# Fitting a minibinder to a charged helical surface

How can a small protein grip a surface where oily side chains lie among charged ones? It must shield the hydrophobic groups from water while leaving each charge either solvated or paired. Here an 84-residue minibinder faces that problem on a largely helical site of the tRNA-specific adenosine deaminase from an Omnitrophica bacterium.

Target: MGLVKKEEYFMRKALGLAQRALDEEEVPVGCVIVYKEKVIAQAYNQVERLKDCTAHAEMIALTQAESFLQSKWLKNCSVYVTIEPCLMCAVAISLCRVKEVIFGASQPKVGGFGSLVDINTLKISPRIRIKSGILEDDCRFLIQNFFKERRRK

Starting binder: QFKVDLDALSMSEKRRFLLKLFAAYVNFRLVEEYGGDEDETSSPSFQWIRRHRDKLAAAYKIYKKSPDDANVEEALRLLRSLFS

Computed backbone of the complex, before any changes:
């Protein structure tokens, strides 16, 4: 690993998943969930493929992690996601009692971990540690250019 | 390796093509810096990106500034030989 930070390594994996979403004409969001320094869930946005408006990368990854651990609780898990989770996903992450959320780019209009709202202020579960800006420019490149390309139609 | 008739693409198709290509280039750059698994680094697409990284970097720099029509065409001009 050399001088590579673990946070950047896991976010890079999430970005690879975001690329898969892009290749499938999905909003390019990727998510990995880490437990004891190992990736136990890897998902990307599949709203169009599944015809399910809630099939966000985070929602799919949470289900994978719960299945892996055989538990509804993800207390010692870290969620890495390329963009700030929306309010729906932020509530879902909070209900699973996830230890921390690490994200790349902020989502100003709908973000649930500091943009539209910080879910921690609603006190619906124990406080979640939030870290942002990990590989931010690369995460932002994908999402911004995806929406710019779509708007030109 | 990949033969594409760039002149047959609409501007929308050109943008879509470049975004996917540059997403792959960004992934390559990050894997080189932060590490990746063998199945990631051994793939033919990863190896192709590695072989052409200097041209891809130059084109990415132009596209990243602004994906307007002029920059899309200039990026494709730099990359044309890779797809002929």

Every structure here is modelled, and every verdict on binding is a prediction drawn from those models, not a measurement.

## Step 1

Keep, cut or indifferent: changing the binder's leucine 30 to asparagine and tyrosine 63 to leucine?

Cut; predicted binding worsens sharply, and no reliable pose emerges. Leu30 rests against the target's Arg12, Leu135 and Asp138, and binder Tyr63 against target Phe141. A polar amide probably suits the first spot poorly, though losing the ring may also matter.

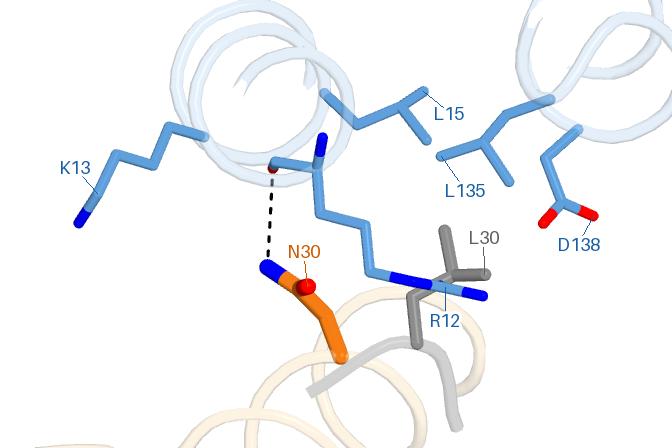
Leucine 30 to asparagine near target Arg12, Leu135 and Asp138, with the old side chain gray, the new one orange and target residues blue. Here and below, any dashes link polar atoms that lie close in one sampled model; some don't hold up in repeat predictions, and the text doesn't count them.

## Step 2

What is the likely effect of lysine 20 to glutamine, leucine 30 to alanine and tyrosine 34 to arginine?

A large predicted loss, with no convincing placement. Glutamine cannot reproduce Lys20's salt bridge to target Glu25. The other replacements remove the two side chains covering target Leu135, plausibly exposing it.

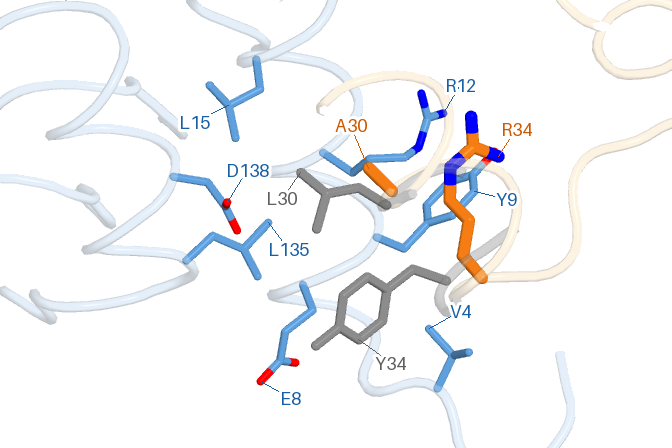
Tyrosine 34 to arginine and leucine 30 to alanine, overlaid on the earlier pose near target Glu8, Arg12 and Leu135.

## Step 3

How do leucine 19 to lysine, valine 31 to glutamate and tyrosine 60 to tryptophan look for binding?

Very poor; predicted binding collapses and the pose is uncertain. Binder Leu19 nestles among target Leu22, Phe141, Asn145 and Phe146, where burying a charge should be costly. Disturbing Val31 against target Arg12, or Tyr60 against target Phe141, could add to the damage.

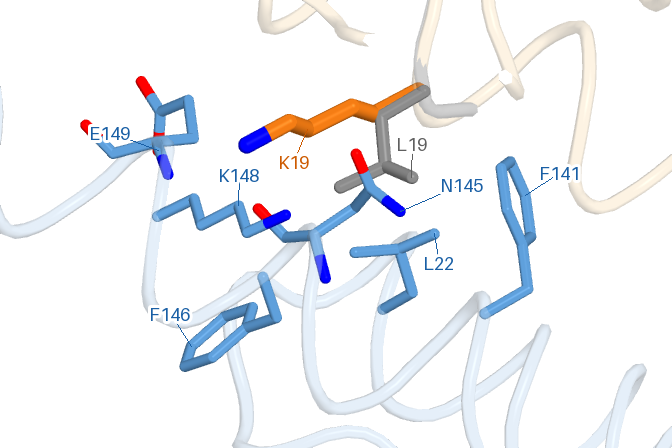
Leucine 19 to lysine, overlaid on the earlier pose near target Leu22, Phe141 and Phe146.

## Step 4

What is the call on alanine 23 to tryptophan, glycine 35 to glutamine and glutamate 40 to tyrosine?

Cut; expected binding is far weaker, without a settled pose. Tryptophan may not fit where Ala23 meets target Gln19. Binder Glu40's salt bridges to target Arg12 and Lys13 are forfeited, and Gly35's backbone hydrogen bond to that arginine may suffer.

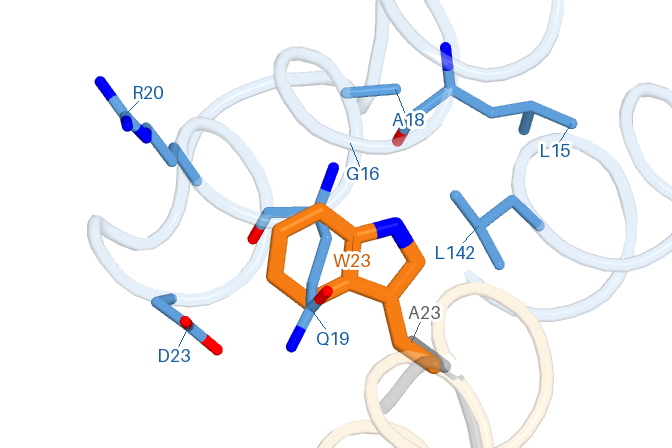
Alanine 23 to tryptophan, overlaid on the earlier pose near target Gln19 and Leu142.

## Step 5

What should follow from arginine 16 to isoleucine and alanine 24 to proline?

A steep loss in predicted binding, with no trustworthy pose. Isoleucine gives up Arg16's salt bridge to target Glu149. Proline, which lacks a backbone amide hydrogen, may distort the binder's first helix, its main contact surface.

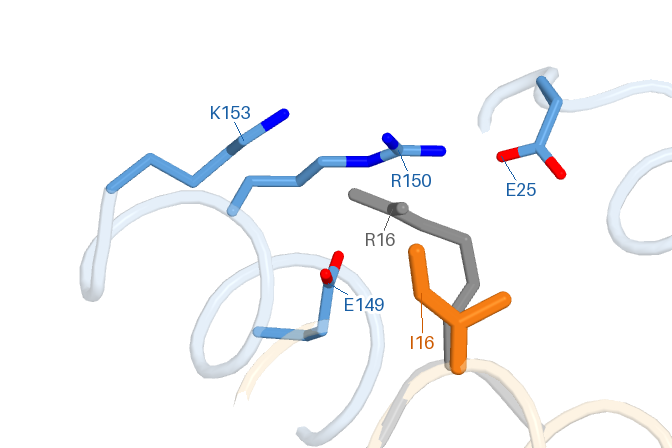
Arginine 16 to isoleucine, overlaid on the earlier pose near target Glu149, Arg150 and Lys153.

## Step 6

How do valine 26 to isoleucine and leucine 78 to isoleucine look?

Very promising: predicted binding improves greatly, and both replacements enter the best design so far. Val26 touches target Asp138; Ile26, one carbon larger, also reaches target Phe141, although binder Leu30 loses its Asp138 contact. Position 78, in the binder's fourth helix, makes no lasting contact either way. Better filling beside Phe141 is the likelier explanation, but the replacements are not tested separately.

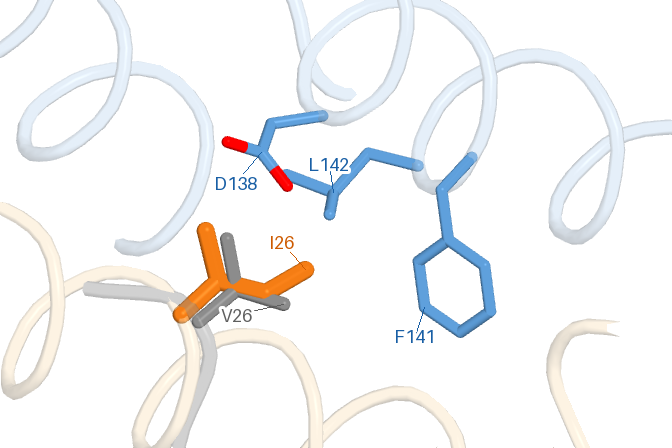
Valine 26 to isoleucine beside target Asp138, Phe141 and Leu142.

## Step 7

Keep, cut or indifferent: aspartate 54 to glutamate with proline 67 to aspartate?

Cut; modelled binding worsens. The loop residue Pro67 only grazes target Asn145 and Arg152, whereas the variant sits differently, with Asp67 hydrogen-bonding to target Ser71 and leaning on Trp73. Binder position 54 stays out of contact. These contacts do not explain the decline.

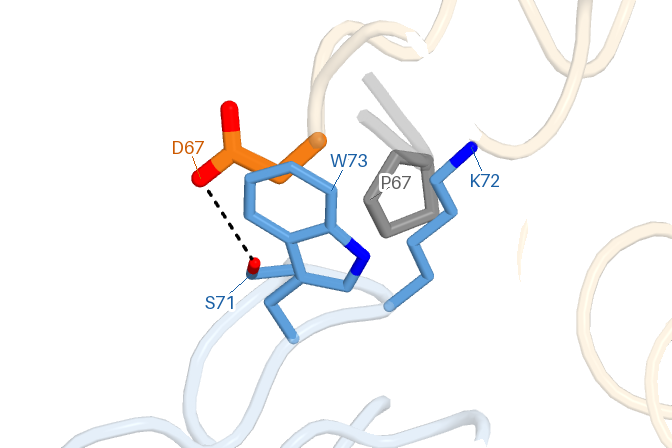
Proline 67 to aspartate near target Ser71 and Trp73, with the old binder overlaid on the new pose.

## Step 8

What is the likely effect of arginine 15 to glutamine, asparagine 27 to histidine and proline 67 to isoleucine?

A large predicted loss. Gln15 replaces a like-charge encounter with a hydrogen bond to target Arg152, Ile67 meets target Asn145 and Lys148, and binder position 27 remains marginal. Other polar contacts form, while binder Ala23 loses target Leu142. The contacts alone do not account for so poor a result.

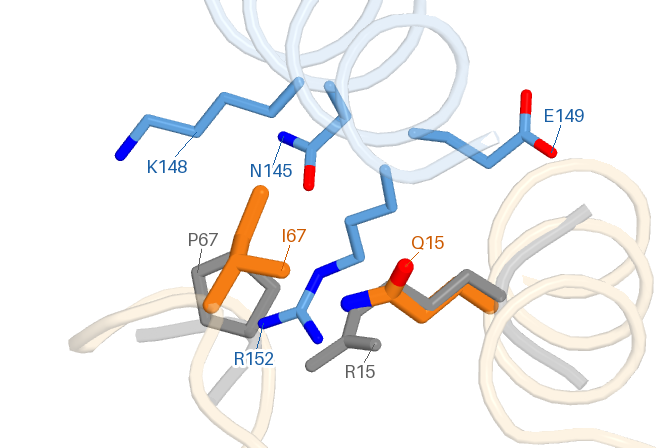
Arginine 15 to glutamine and proline 67 to isoleucine near target Asn145, Lys148 and Arg152.

## Step 9

How do glutamate 33 to proline, aspartate 37 to glutamine and tyrosine 60 to histidine look?

Poor; computed binding deteriorates badly. His60 still touches target Phe141, but binder Asp37's salt bridge to target Lys13 disappears. Binder Tyr34 and Gly35 also lose their contacts, suggesting that Pro33, itself off the interface, may unsettle the end of the first helix.

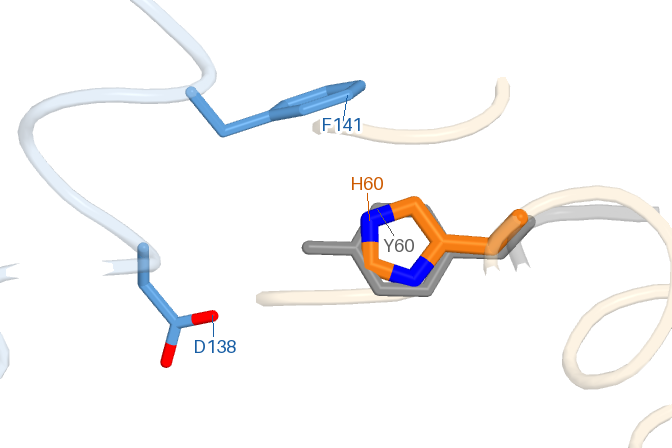
Tyrosine 60 to histidine beside target Asp138 and Phe141.

## Step 10

What is the call on lysine 20 to isoleucine, arginine 29 to histidine and leucine 30 to tyrosine?

Cut; predicted binding plunges, leaving no dependable pose. Lys20 and Arg29 form salt bridges with target Glu25 and Asp138, respectively, and neither isoleucine nor mostly neutral histidine is a good substitute. Tyrosine may also fit Leu30's spot poorly.

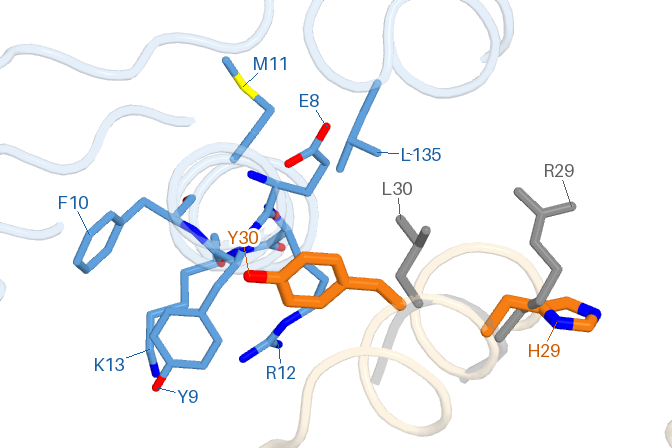
Leucine 30 to tyrosine and arginine 29 to histidine, overlaid on the earlier pose near target Arg12 and Leu135.

## Step 11

What should follow from glutamate 33 to aspartate, glycine 35 to alanine and glutamate 40 to isoleucine?

A heavy loss in expected binding, with the placement unresolved. Binder Glu33 has no steady partner, but Gly35 and Glu40 both hold target Arg12, through a backbone hydrogen bond and a salt bridge. Weakening that shared grip is a plausible cause.

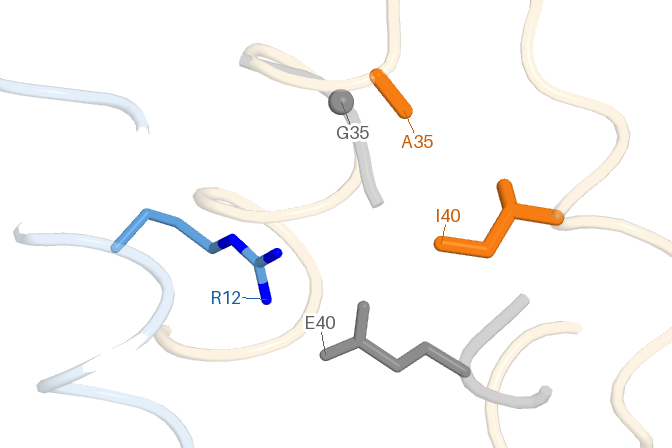
Glutamate 40 to isoleucine and glycine 35 to alanine, overlaid on the earlier pose near target Arg12.

## Step 12

How do serine 12 to valine, lysine 20 to isoleucine and tyrosine 60 to phenylalanine look?

Very poor; predicted binding falls steeply and no clear pose remains. Each replacement deletes a polar group: the hydroxyl bonded to target Glu149, the charge paired with target Glu25, and the hydroxyl on the ring beside target Phe141. Added hydrophobicity apparently does not compensate.

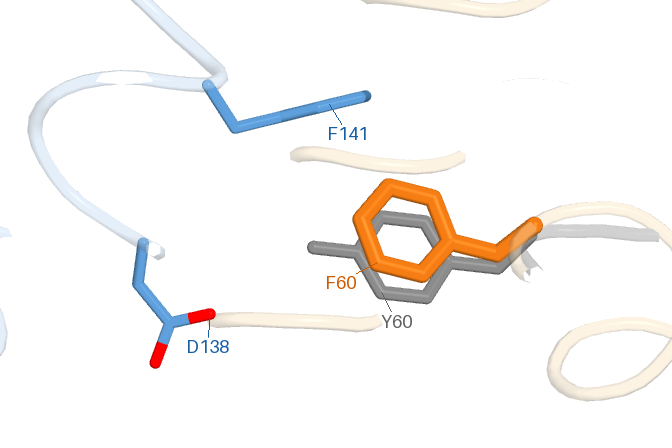
Tyrosine 60 to phenylalanine, overlaid on the earlier pose near target Asp138 and Phe141.

## Step 13

Keep, cut or indifferent: phenylalanine 17 to leucine with proline 67 to aspartate?

Cut; predicted binding worsens. Binder position 17 has no stable target contact before or after. As in step 7, the pose changes and Asp67 lands on target Trp73, so the shared replacement may encourage a competing placement.

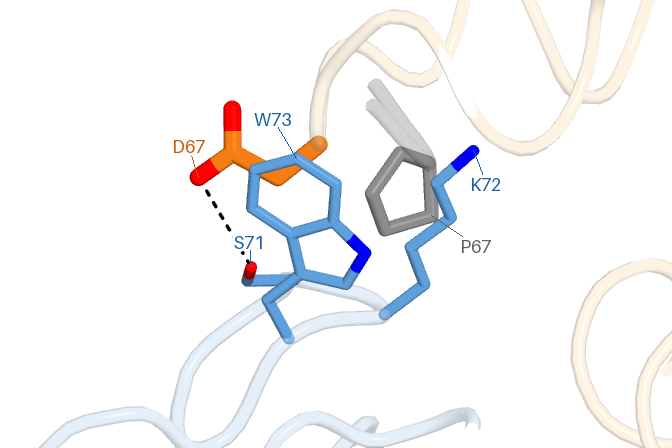
Proline 67 to aspartate near target Trp73, with the old binder overlaid on the new pose.

## Step 14

What is the likely effect of leucine 19 to methionine and valine 31 to phenylalanine?

A large predicted loss, without a credible pose. Both replacements are hydrophobic, so shape probably matters. Flexible methionine may fill the space by target Phe141 and Phe146 less snugly, or phenylalanine may crowd target Arg12.

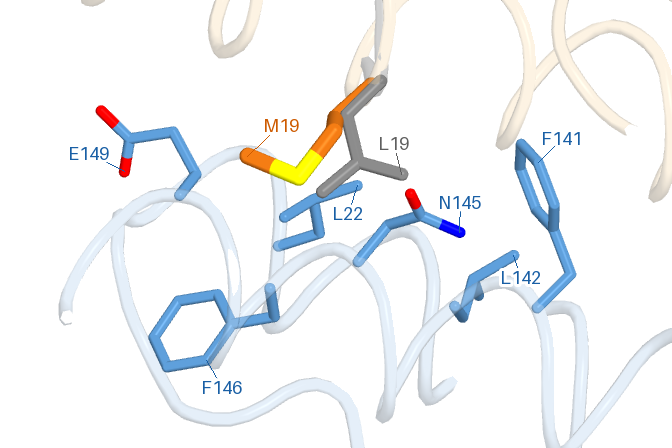
Leucine 19 to methionine, overlaid on the earlier pose near target Leu22, Phe141 and Phe146.

## Step 15

How do arginine 16 to lysine, tyrosine 34 to tryptophan and proline 67 to aspartate look?

Promising: modelled binding improves, and all three carry forward. Lys16 stays against target Glu149 but loses the salt bridge, while Trp34 keeps target Glu8 and trades Leu135 for Lys5. Binder Asp67 now forms salt bridges with target Lys148 and Arg152. That pairing may help, though steps 7 and 13 suggest that its value depends on the accompanying replacements and the pose.

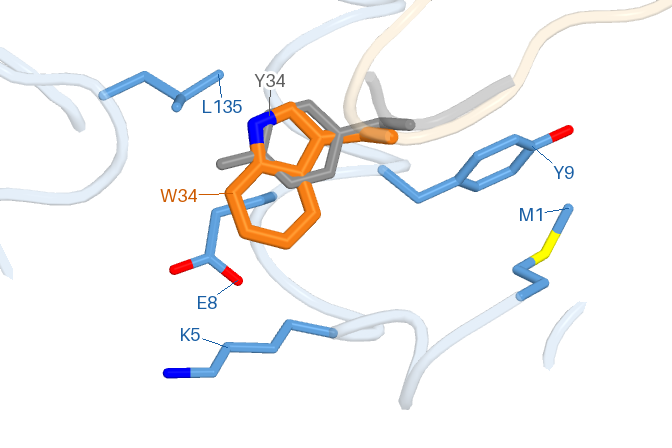
Tyrosine 34 to tryptophan near target Lys5, Glu8 and Leu135.

## Step 16

What is the call on phenylalanine 17 to leucine, tryptophan 34 to tyrosine and tyrosine 60 to leucine?

Keep; predicted binding improves, making this the best design so far. Restored Tyr34 regains target Leu135, and binder Leu17 remains off the interface. Leu60 still lies against target Phe141, while binder Tyr63 gains packing and a hydrogen bond with target Asn145. The smaller leucine may let the third helix settle better, though its contribution is not isolated.

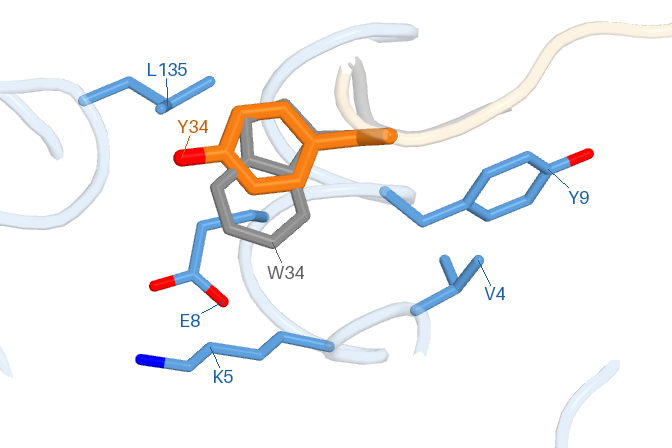
Tryptophan 34 to tyrosine near target Lys5, Glu8 and Leu135.

## Step 17

What should follow from arginine 15 to tyrosine, glycine 35 to glutamine and glycine 36 to leucine?

A loss in predicted binding. The binder relocates, with position 15 leaving target Glu149 and Arg152 for Glu66, Gln70, Ser71 and Lys72. Gln35 loses the backbone bond to target Arg12, and binder Leu36 merely brushes target Leu87. The loop may need glycine's conformational freedom.

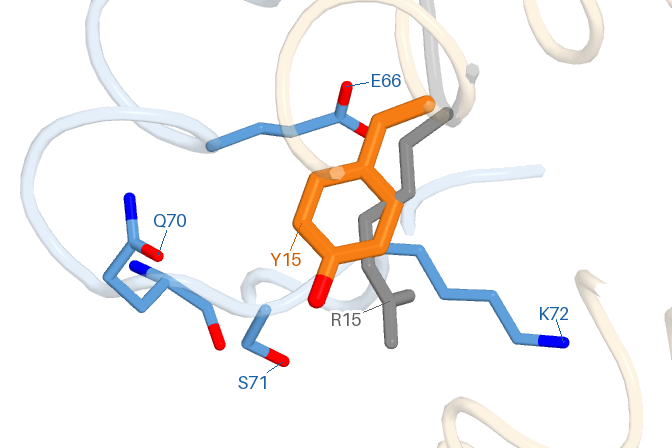
Arginine 15 to tyrosine near target Glu66 and Gln70, with the old binder overlaid on the new pose.

## Step 18

How do aspartate 39 to glutamate and leucine 60 to phenylalanine look?

Very poor; computed binding drops sharply and the pose is undetermined. Binder Asp39 has no regular target partner, so suspicion falls on position 60, beside target Phe141. Phenylalanine there also accompanies the loss in step 12, yet the larger tyrosine is tolerated, so bulk alone is no explanation.

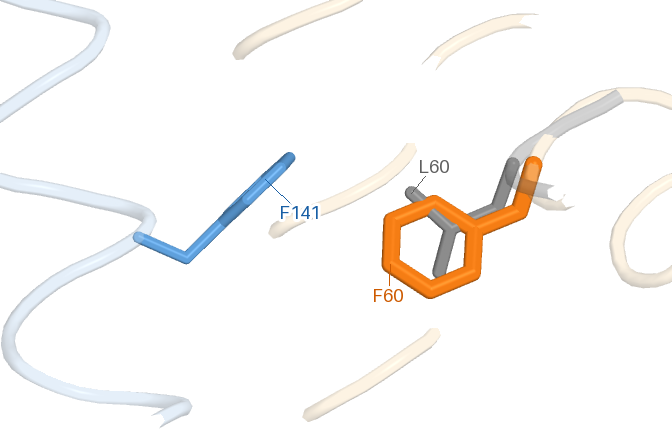
Leucine 60 to phenylalanine, overlaid on the earlier pose beside target Phe141.

## Step 19

Keep, cut or indifferent: serine 12 to isoleucine, alanine 23 to glycine and leucine 30 to tyrosine?

Cut; predicted binding is much worse. Ile12 loses the hydrogen bond to target Glu149, and Gly23 scarcely reaches target Gln19 and Leu142. Tyr30 adds a hydrogen bond to target Asp138, but binder Tyr34 slips off target Leu135. The new hydrogen bonds here and elsewhere apparently cannot offset the losses.

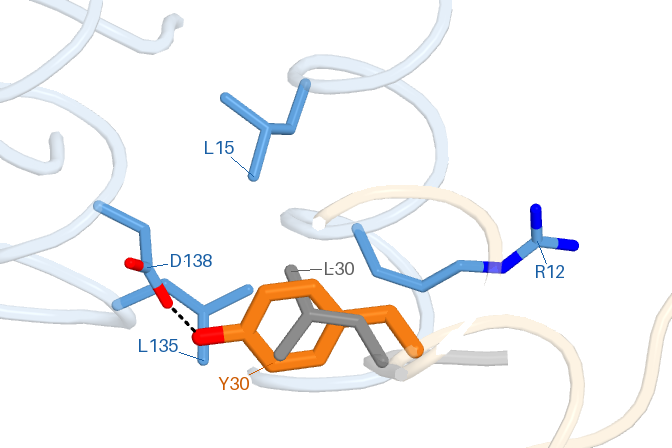
Leucine 30 to tyrosine among target Arg12, Leu15, Leu135 and Asp138.

## What the target asks of a binder

The best design overall comes from step 16 and is predicted to bind far better than the start. It carries Lys16, Leu17, Ile26, Leu60, Asp67 and Ile78 in place of the original residues.

Final binder: QFKVDLDALSMSEKRKLLLKLFAAYINFRLVEEYGGDEDETSSPSFQWIRRHRDKLAAALKIYKKSDDDANVEEALRILRSLFS

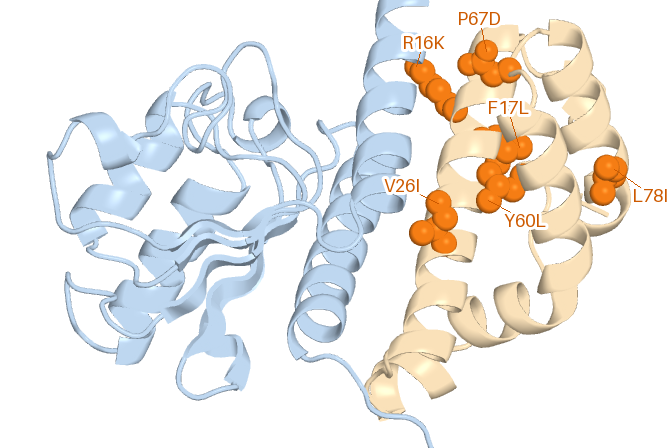
The final complex, with the target pale blue, the binder pale orange and side chains that differ from the start as orange spheres.

The predictions favor a closely fitted hydrophobic cluster around target Phe141, built from binder Leu19, Phe22, Ile26, Leu60 and Tyr63. Along the binder's first helix, they also favor small Ala23, with Leu30 and Tyr34 covering target Leu135.

Around this core, they favor complementary polar partners. Binder Ser12, Lys20 and Arg29 meet target Glu149, Glu25 and Asp138, respectively. Binder Asp37, Glu40 and the Gly35 backbone serve target Arg12 and Lys13, while binder Asp67 can pair with target Lys148 and Arg152 in a suitable sequence.

Because the replacements come in groups, individual preferences remain inferences. Taken together, the predictions argue against charged or polar substitutes for the interface leucines, prolines in the first helix, larger residues at binder positions 23, 31 and 35, and hydrophobic replacements for the charged residues at the rim.